Shaping a nanobody to an ArpU family regulator

How does a protein grip a surface where oily side chains sit among charged ones? It must cover the former while leaving the latter either a partner or access to water. That is the problem posed by a largely helical site on our target, an ArpU family phage transcriptional regulator from Terribacillus.

The target sequence: MLEYISKADRKIVRKSVEDLFERYRMAKFLGKAEEEFKPLIDAIYRLPEVEKKLVVAKYLSNESEYLADYQVYSYHFDPPISQVTYTKIRDRAFLKLALIFNLCPELDLLGEKGNV

The starting nanobody: QVKLEESGGGLVQAGRSLRLSCAASEHLALLYSMGWFRQAPGKERESVAVIEWFDGSASYADSVKGRFTISRDNAKKTLYLQMNSLKPEDTAVYYCAARYSKYHRFASWGQGTQVTVSS

All structures and binding outcomes here are computed predictions, not measurements. Numbering is sequential along each chain, with no antibody scheme, and residues belong to the binder unless marked as the target's. Each candidate comes from the best design so far, the parent sequence. The binding loops are CDR1, CDR2 and CDR3.

We begin in CDR3, where Y to R at position 103 should weaken binding. Tyrosine rests against target K15 and S16. Arginine gains a salt bridge to target D19 and a hydrogen bond to the target K15 backbone, but leaves target S16, while binder W53 loses packing. The losses may outweigh the new bonds.

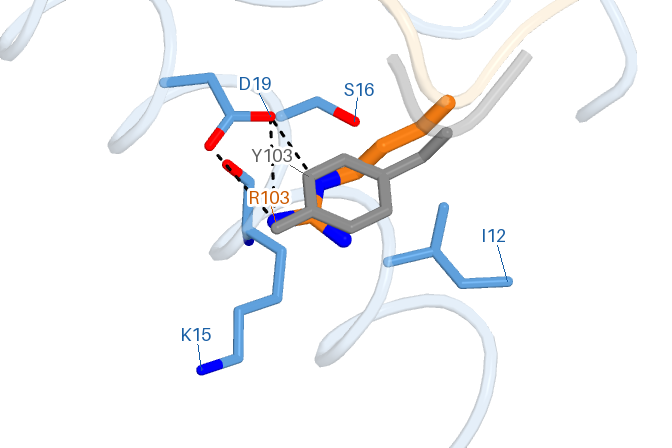
Y to R at position 103, old side chain gray and new orange, with target K15, S16 and D19 in blue. These views use one predicted model apiece and draw its polar contacts as dashes; the text goes by what most predictions agree on, which may be fewer bonds.

Between the parent sequence and a candidate with L to I at position 30 and Y to D at position 103, the parent is predicted to bind better. I30 loses target P39. D103 pairs with target K15 but approaches target D19, where like charges may repel.

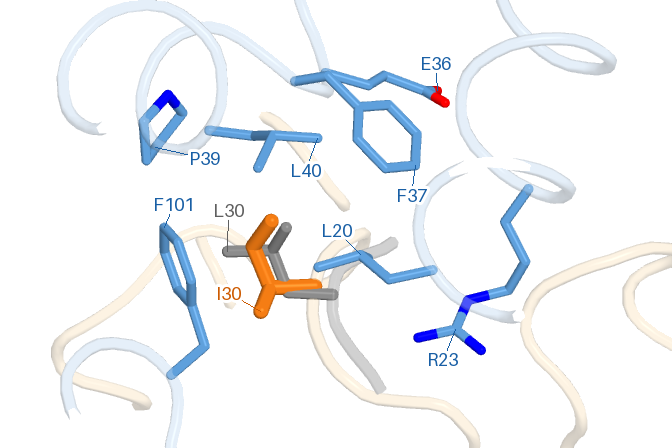
L to I at position 30, near target F37, P39 and F101.

With Y to V at position 103 and R to Y at position 105, binding is presumably reduced. Valine keeps the old packing partners, but Y105 loses all of arginine's contacts with target E106, including a salt bridge, making it the likelier cause.

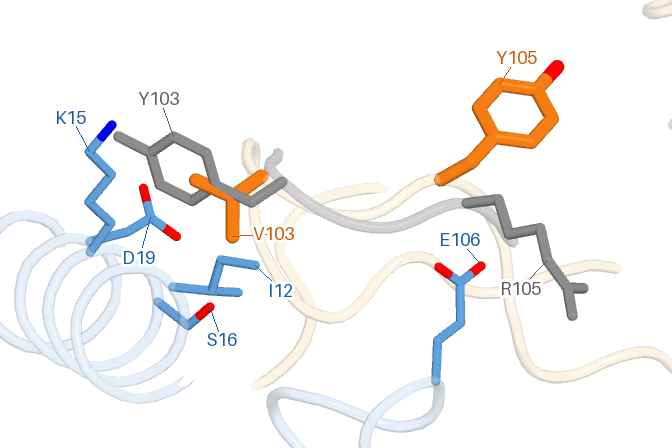
Y to V at position 103 and R to Y at position 105, with target K15, S16 and E106.

Introducing F to I at position 54 and Y to V at position 100 lowers predicted affinity. I54 still meets target M26. V100 keeps its backbone bond to target R23 but loses tyrosine's packing and hydrogen bond with target N102, suggesting that reach matters here.

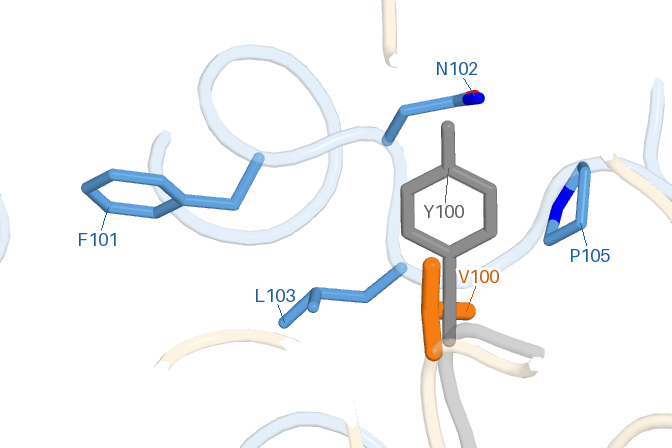
Y to V at position 100, beside target N102, L103 and P105.

The candidate with A to Y at position 29 and K to G at position 102 is expected to bind far less tightly. A29 sits against target E36 and F37, and K102 against target D19. Tyrosine may crowd the site and glycine loosen CDR3, but no reliable structure emerges to check this.

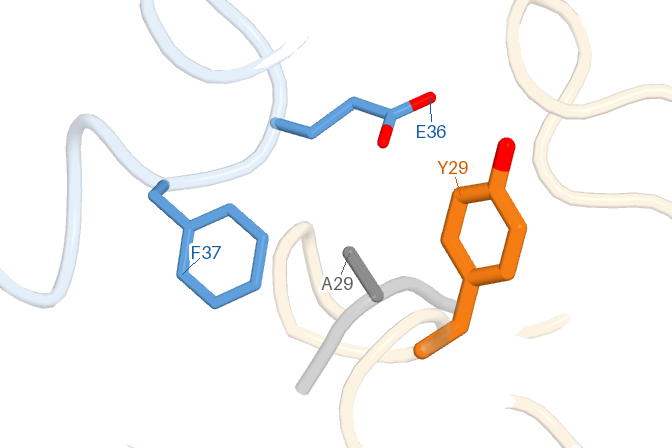
A to Y at position 29, overlaid on the parent's pose, near target E36 and F37.

Combining R to K at position 105 with A to Q at position 107 probably impairs binding severely. The original residues meet target E106 and P105, respectively. Keeping the positive charge is apparently not enough, though the candidate's placement is too uncertain to say why.

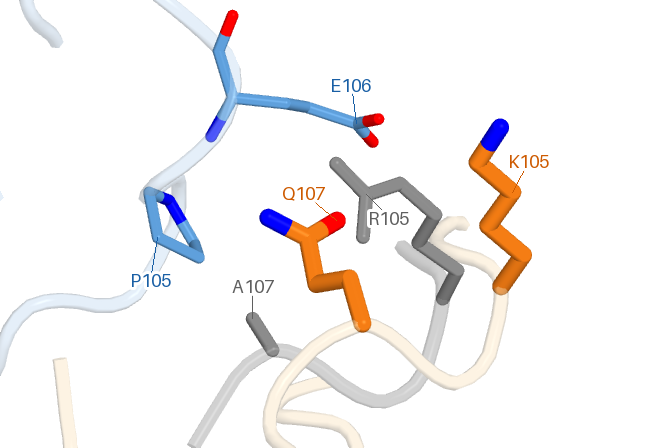
R to K at position 105 and A to Q at position 107, with target P105 and E106.

Adding W to V at position 53 and Y to G at position 103 should leave binding about the same. V53 gives up target R23, A27 and F37, and G103 gives up target K15 and S16. Neither ring seems essential, although new contacts elsewhere may compensate. We keep the parent.

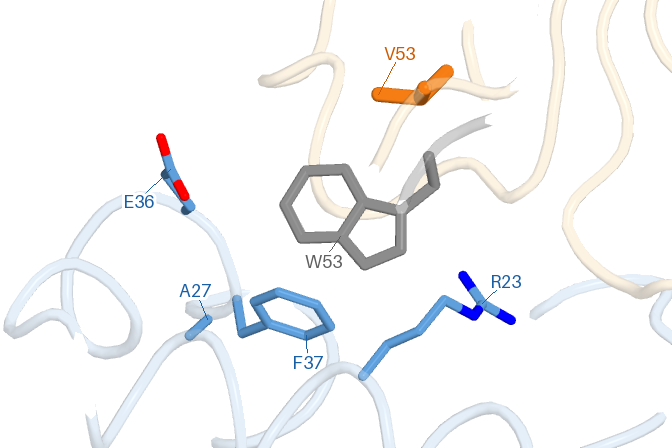
W to V at position 53, near target R23, A27 and F37.

Compare the parent with a candidate carrying W to T at position 53 and F to V at position 54, and the predicted better binder is the candidate. T53 makes no steady contact, but V54 meets target R23 as well as target M26, and the L30 backbone gains a bond to target R23. A slimmer CDR2 may settle more easily against the helix. Both mutations carry forward.

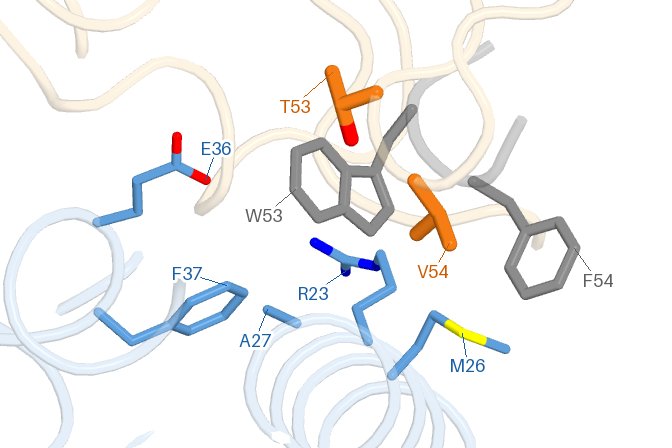
W to T at position 53 and F to V at position 54, with target R23, M26 and A27.

With Y to P at position 32 and K to L at position 102, predicted binding falls sharply. In the parent, Y32 lies against target R23 and K102 forms a salt bridge with target D19. Proline restricts the backbone and leucine removes the charge, but without a dependable structure either explanation is conjecture.

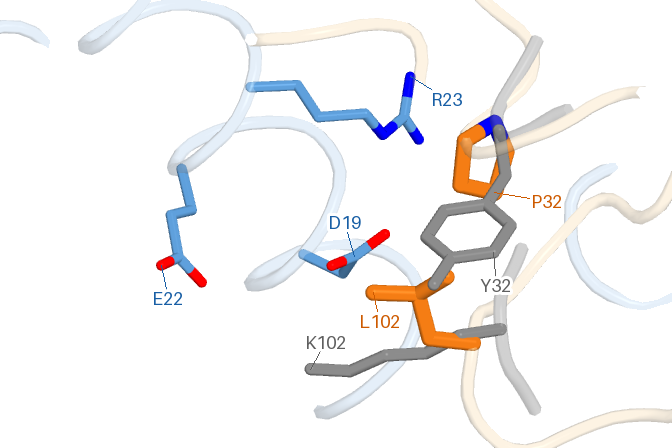
Y to P at position 32 and K to L at position 102, with target D19, E22 and R23.

Introducing L to Q at position 31 and Y to G at position 103 leaves computed affinity about unchanged, so the parent stays. Either residue at 31 only grazes target R23, and losing the Y103 ring again seems tolerable.

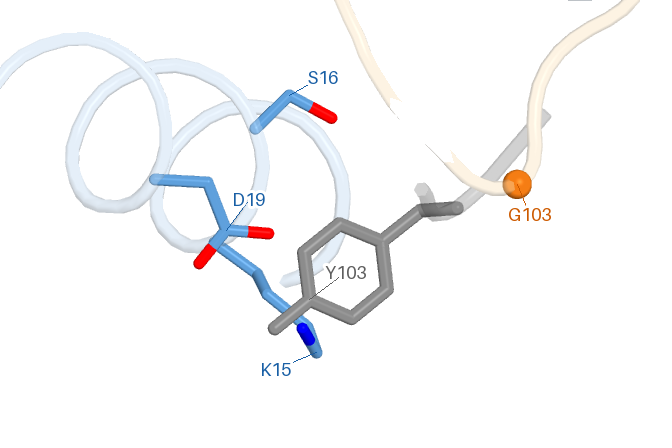
Y to G at position 103, beside target K15, S16 and D19.

The candidate with H to G at position 104 is predicted to bind more tightly. Histidine lies along target C104, P105 and E106, hydrogen bonding to the last, while glycine makes almost no contact. However, S101 now hydrogen bonds to target S16 and V54 reaches target A27, so removing bulk may let other residues settle. G104 joins the parent sequence.

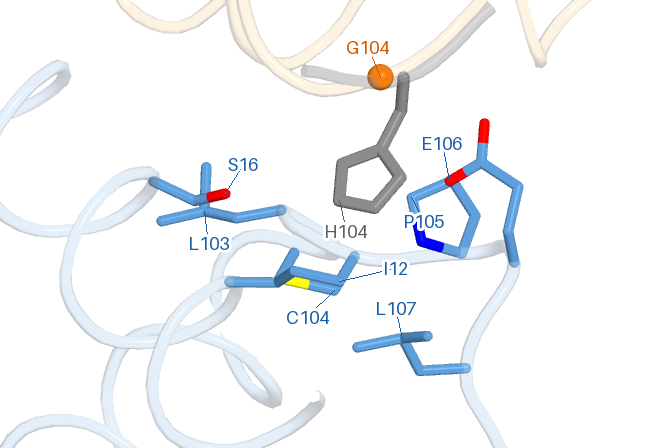
H to G at position 104, near target S16, C104, P105 and E106.

Y to K at position 32 probably makes little difference to binding. Lysine lies against target R23 as tyrosine does, perhaps using its hydrocarbon stem. We retain tyrosine.

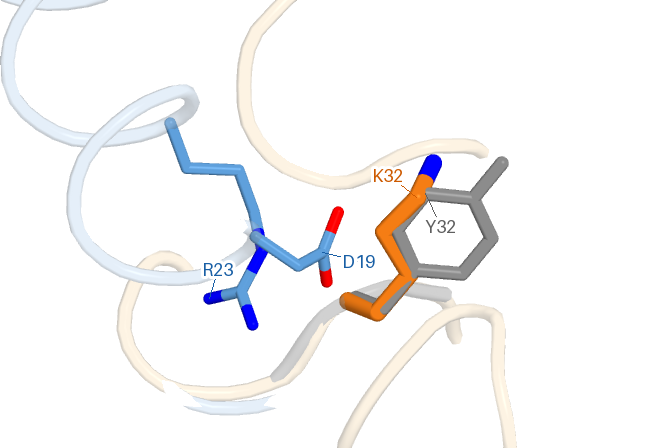
Y to K at position 32, with target D19 and R23.

Adding H to K at position 27 and A to L at position 107 should weaken binding. K27 gains a bond to the target E35 backbone, and L107 reaches target E106. Yet L30 and S101 lose their hydrogen bonds to target R23 and S16, which may cost more.

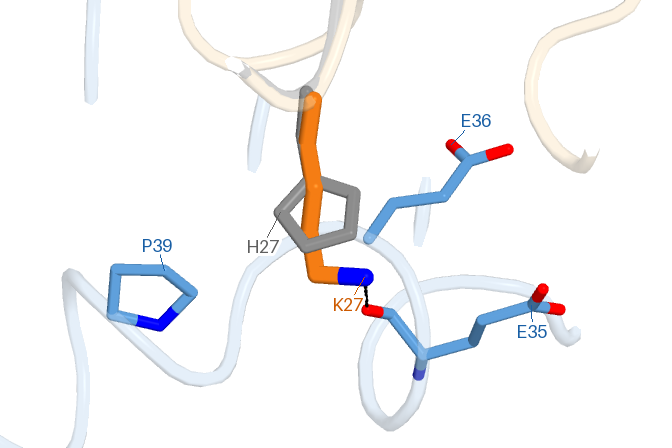
H to K at position 27, beside target E35, E36 and P39.

Of the parent and a candidate with Y to S at position 32 and G to Y at position 104, the parent is expected to bind better. Serine scarcely reaches target R23. Y104 packs broadly, including against target I12 and L107, but H27 and L30 lose target P39, suggesting a shifted fit.

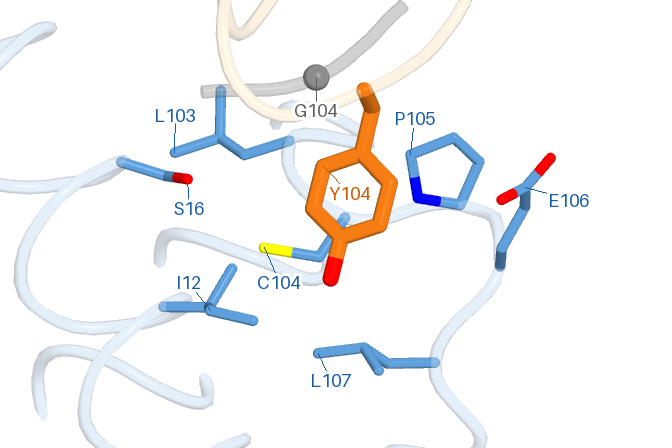
G to Y at position 104, near target I12, E106 and L107.

With G to R at position 104 alone, modelled binding is greatly reduced. Arginine forms a salt bridge with target E106, but the R105 backbone loses its bond to that residue. This fits a preference for little bulk at 104, though the contacts hardly explain so large a drop.

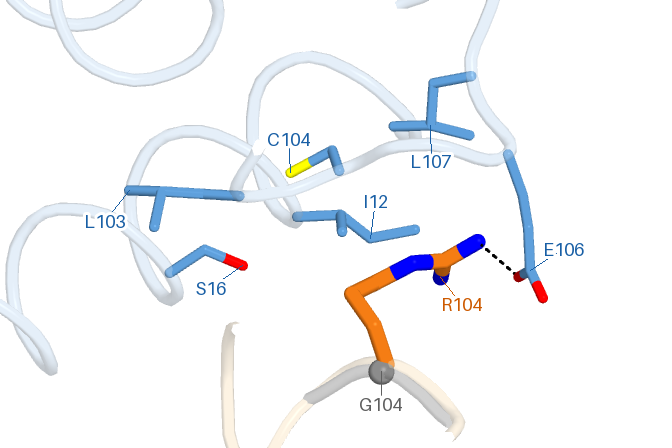
G to R at position 104, with target I12, C104 and E106.

Introducing L to F at position 30 and V to S at position 54 sharply lowers predicted affinity. F30 adds target L40 and F101, while S54 loses valine's packing on target R23, M26 and A27. Crowding at 30 or lost nonpolar cover at 54 could be responsible.

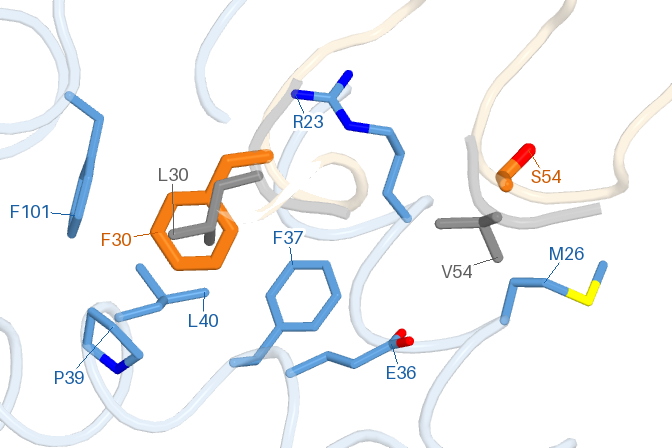
L to F at position 30 and V to S at position 54, with target R23, M26, F37 and F101.

The candidate with Y to F at position 32 and D to S at position 55 is expected to bind more tightly. F32 still rests on target R23, neither residue at 55 makes steady contact, and the A29 backbone gains a bond to target E36. Shedding a hydroxyl or a charge may help the loops settle, but we cannot separate the two. Both carry forward.

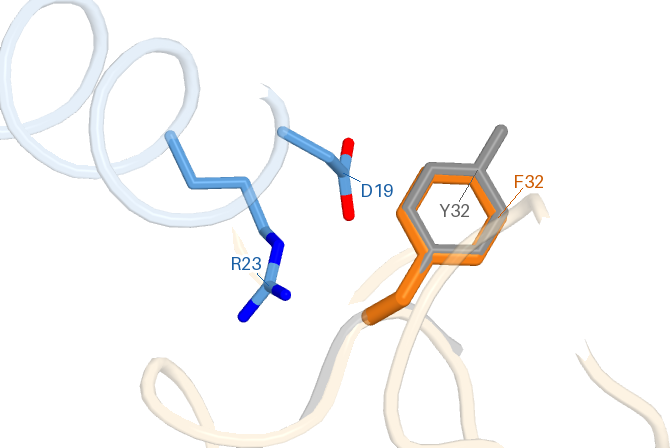
Y to F at position 32, beside target D19 and R23.

Pairing L to M at position 30 with Y to W at position 100 probably impairs binding greatly. M30 trades target P39 for target L40, and W100 trades target N102 for target F101. The A29 and R105 backbones lose their bonds to target E36 and E106, so the replacements may displace both loops.

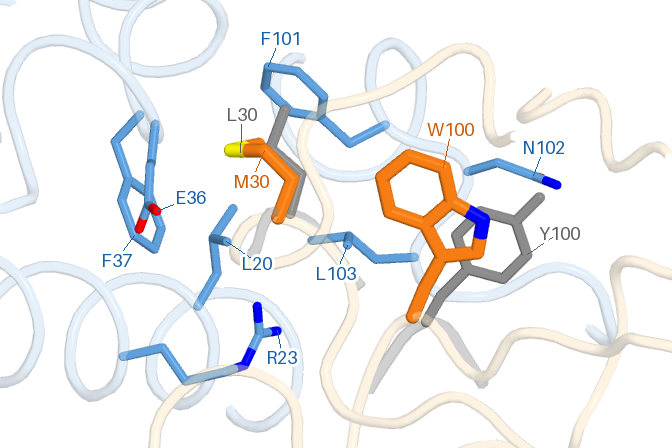
L to M at position 30 and Y to W at position 100, with target F37, F101 and N102.

The best design overall thus carries T53, V54, G104, F32 and S55. It is predicted to bind far better than the start, with a confidently modelled interface.

Its sequence: QVKLEESGGGLVQAGRSLRLSCAASEHLALLFSMGWFRQAPGKERESVAVIETVSGSASYADSVKGRFTISRDNAKKTLYLQMNSLKPEDTAVYYCAARYSKYGRFASWGQGTQVTVSS

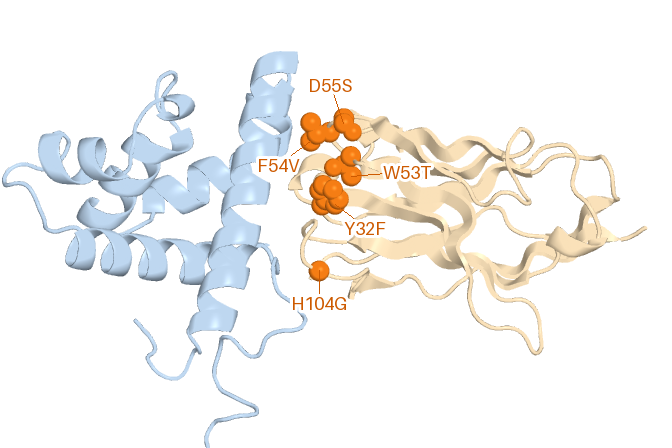
The final complex, target pale blue and binder pale orange, with side chains changed from the start as orange spheres.

So what does this target want? The predictions favor an interface centered on target R23, which hydrogen bonds to the backbones of A29, L30 and Y100. They suggest keeping a small residue at 29, leucine at 30 against target F37, P39 and F101, and tyrosine at 100 beside target N102 and L103, although these positions change only in paired mutations. Around that center they favor phenylalanine at 32 together with serine at 55, and a compact CDR2 with threonine at 53 and nonpolar valine at 54.

In CDR3, they favor glycine at 104, with S101 bonding to target S16, K102 pairing with target E22, the R105 backbone bonding to target E106, and A107 resting on target P105. They discourage bulk at 104, charge at 103, and new contacts that come at the expense of existing backbone hydrogen bonds.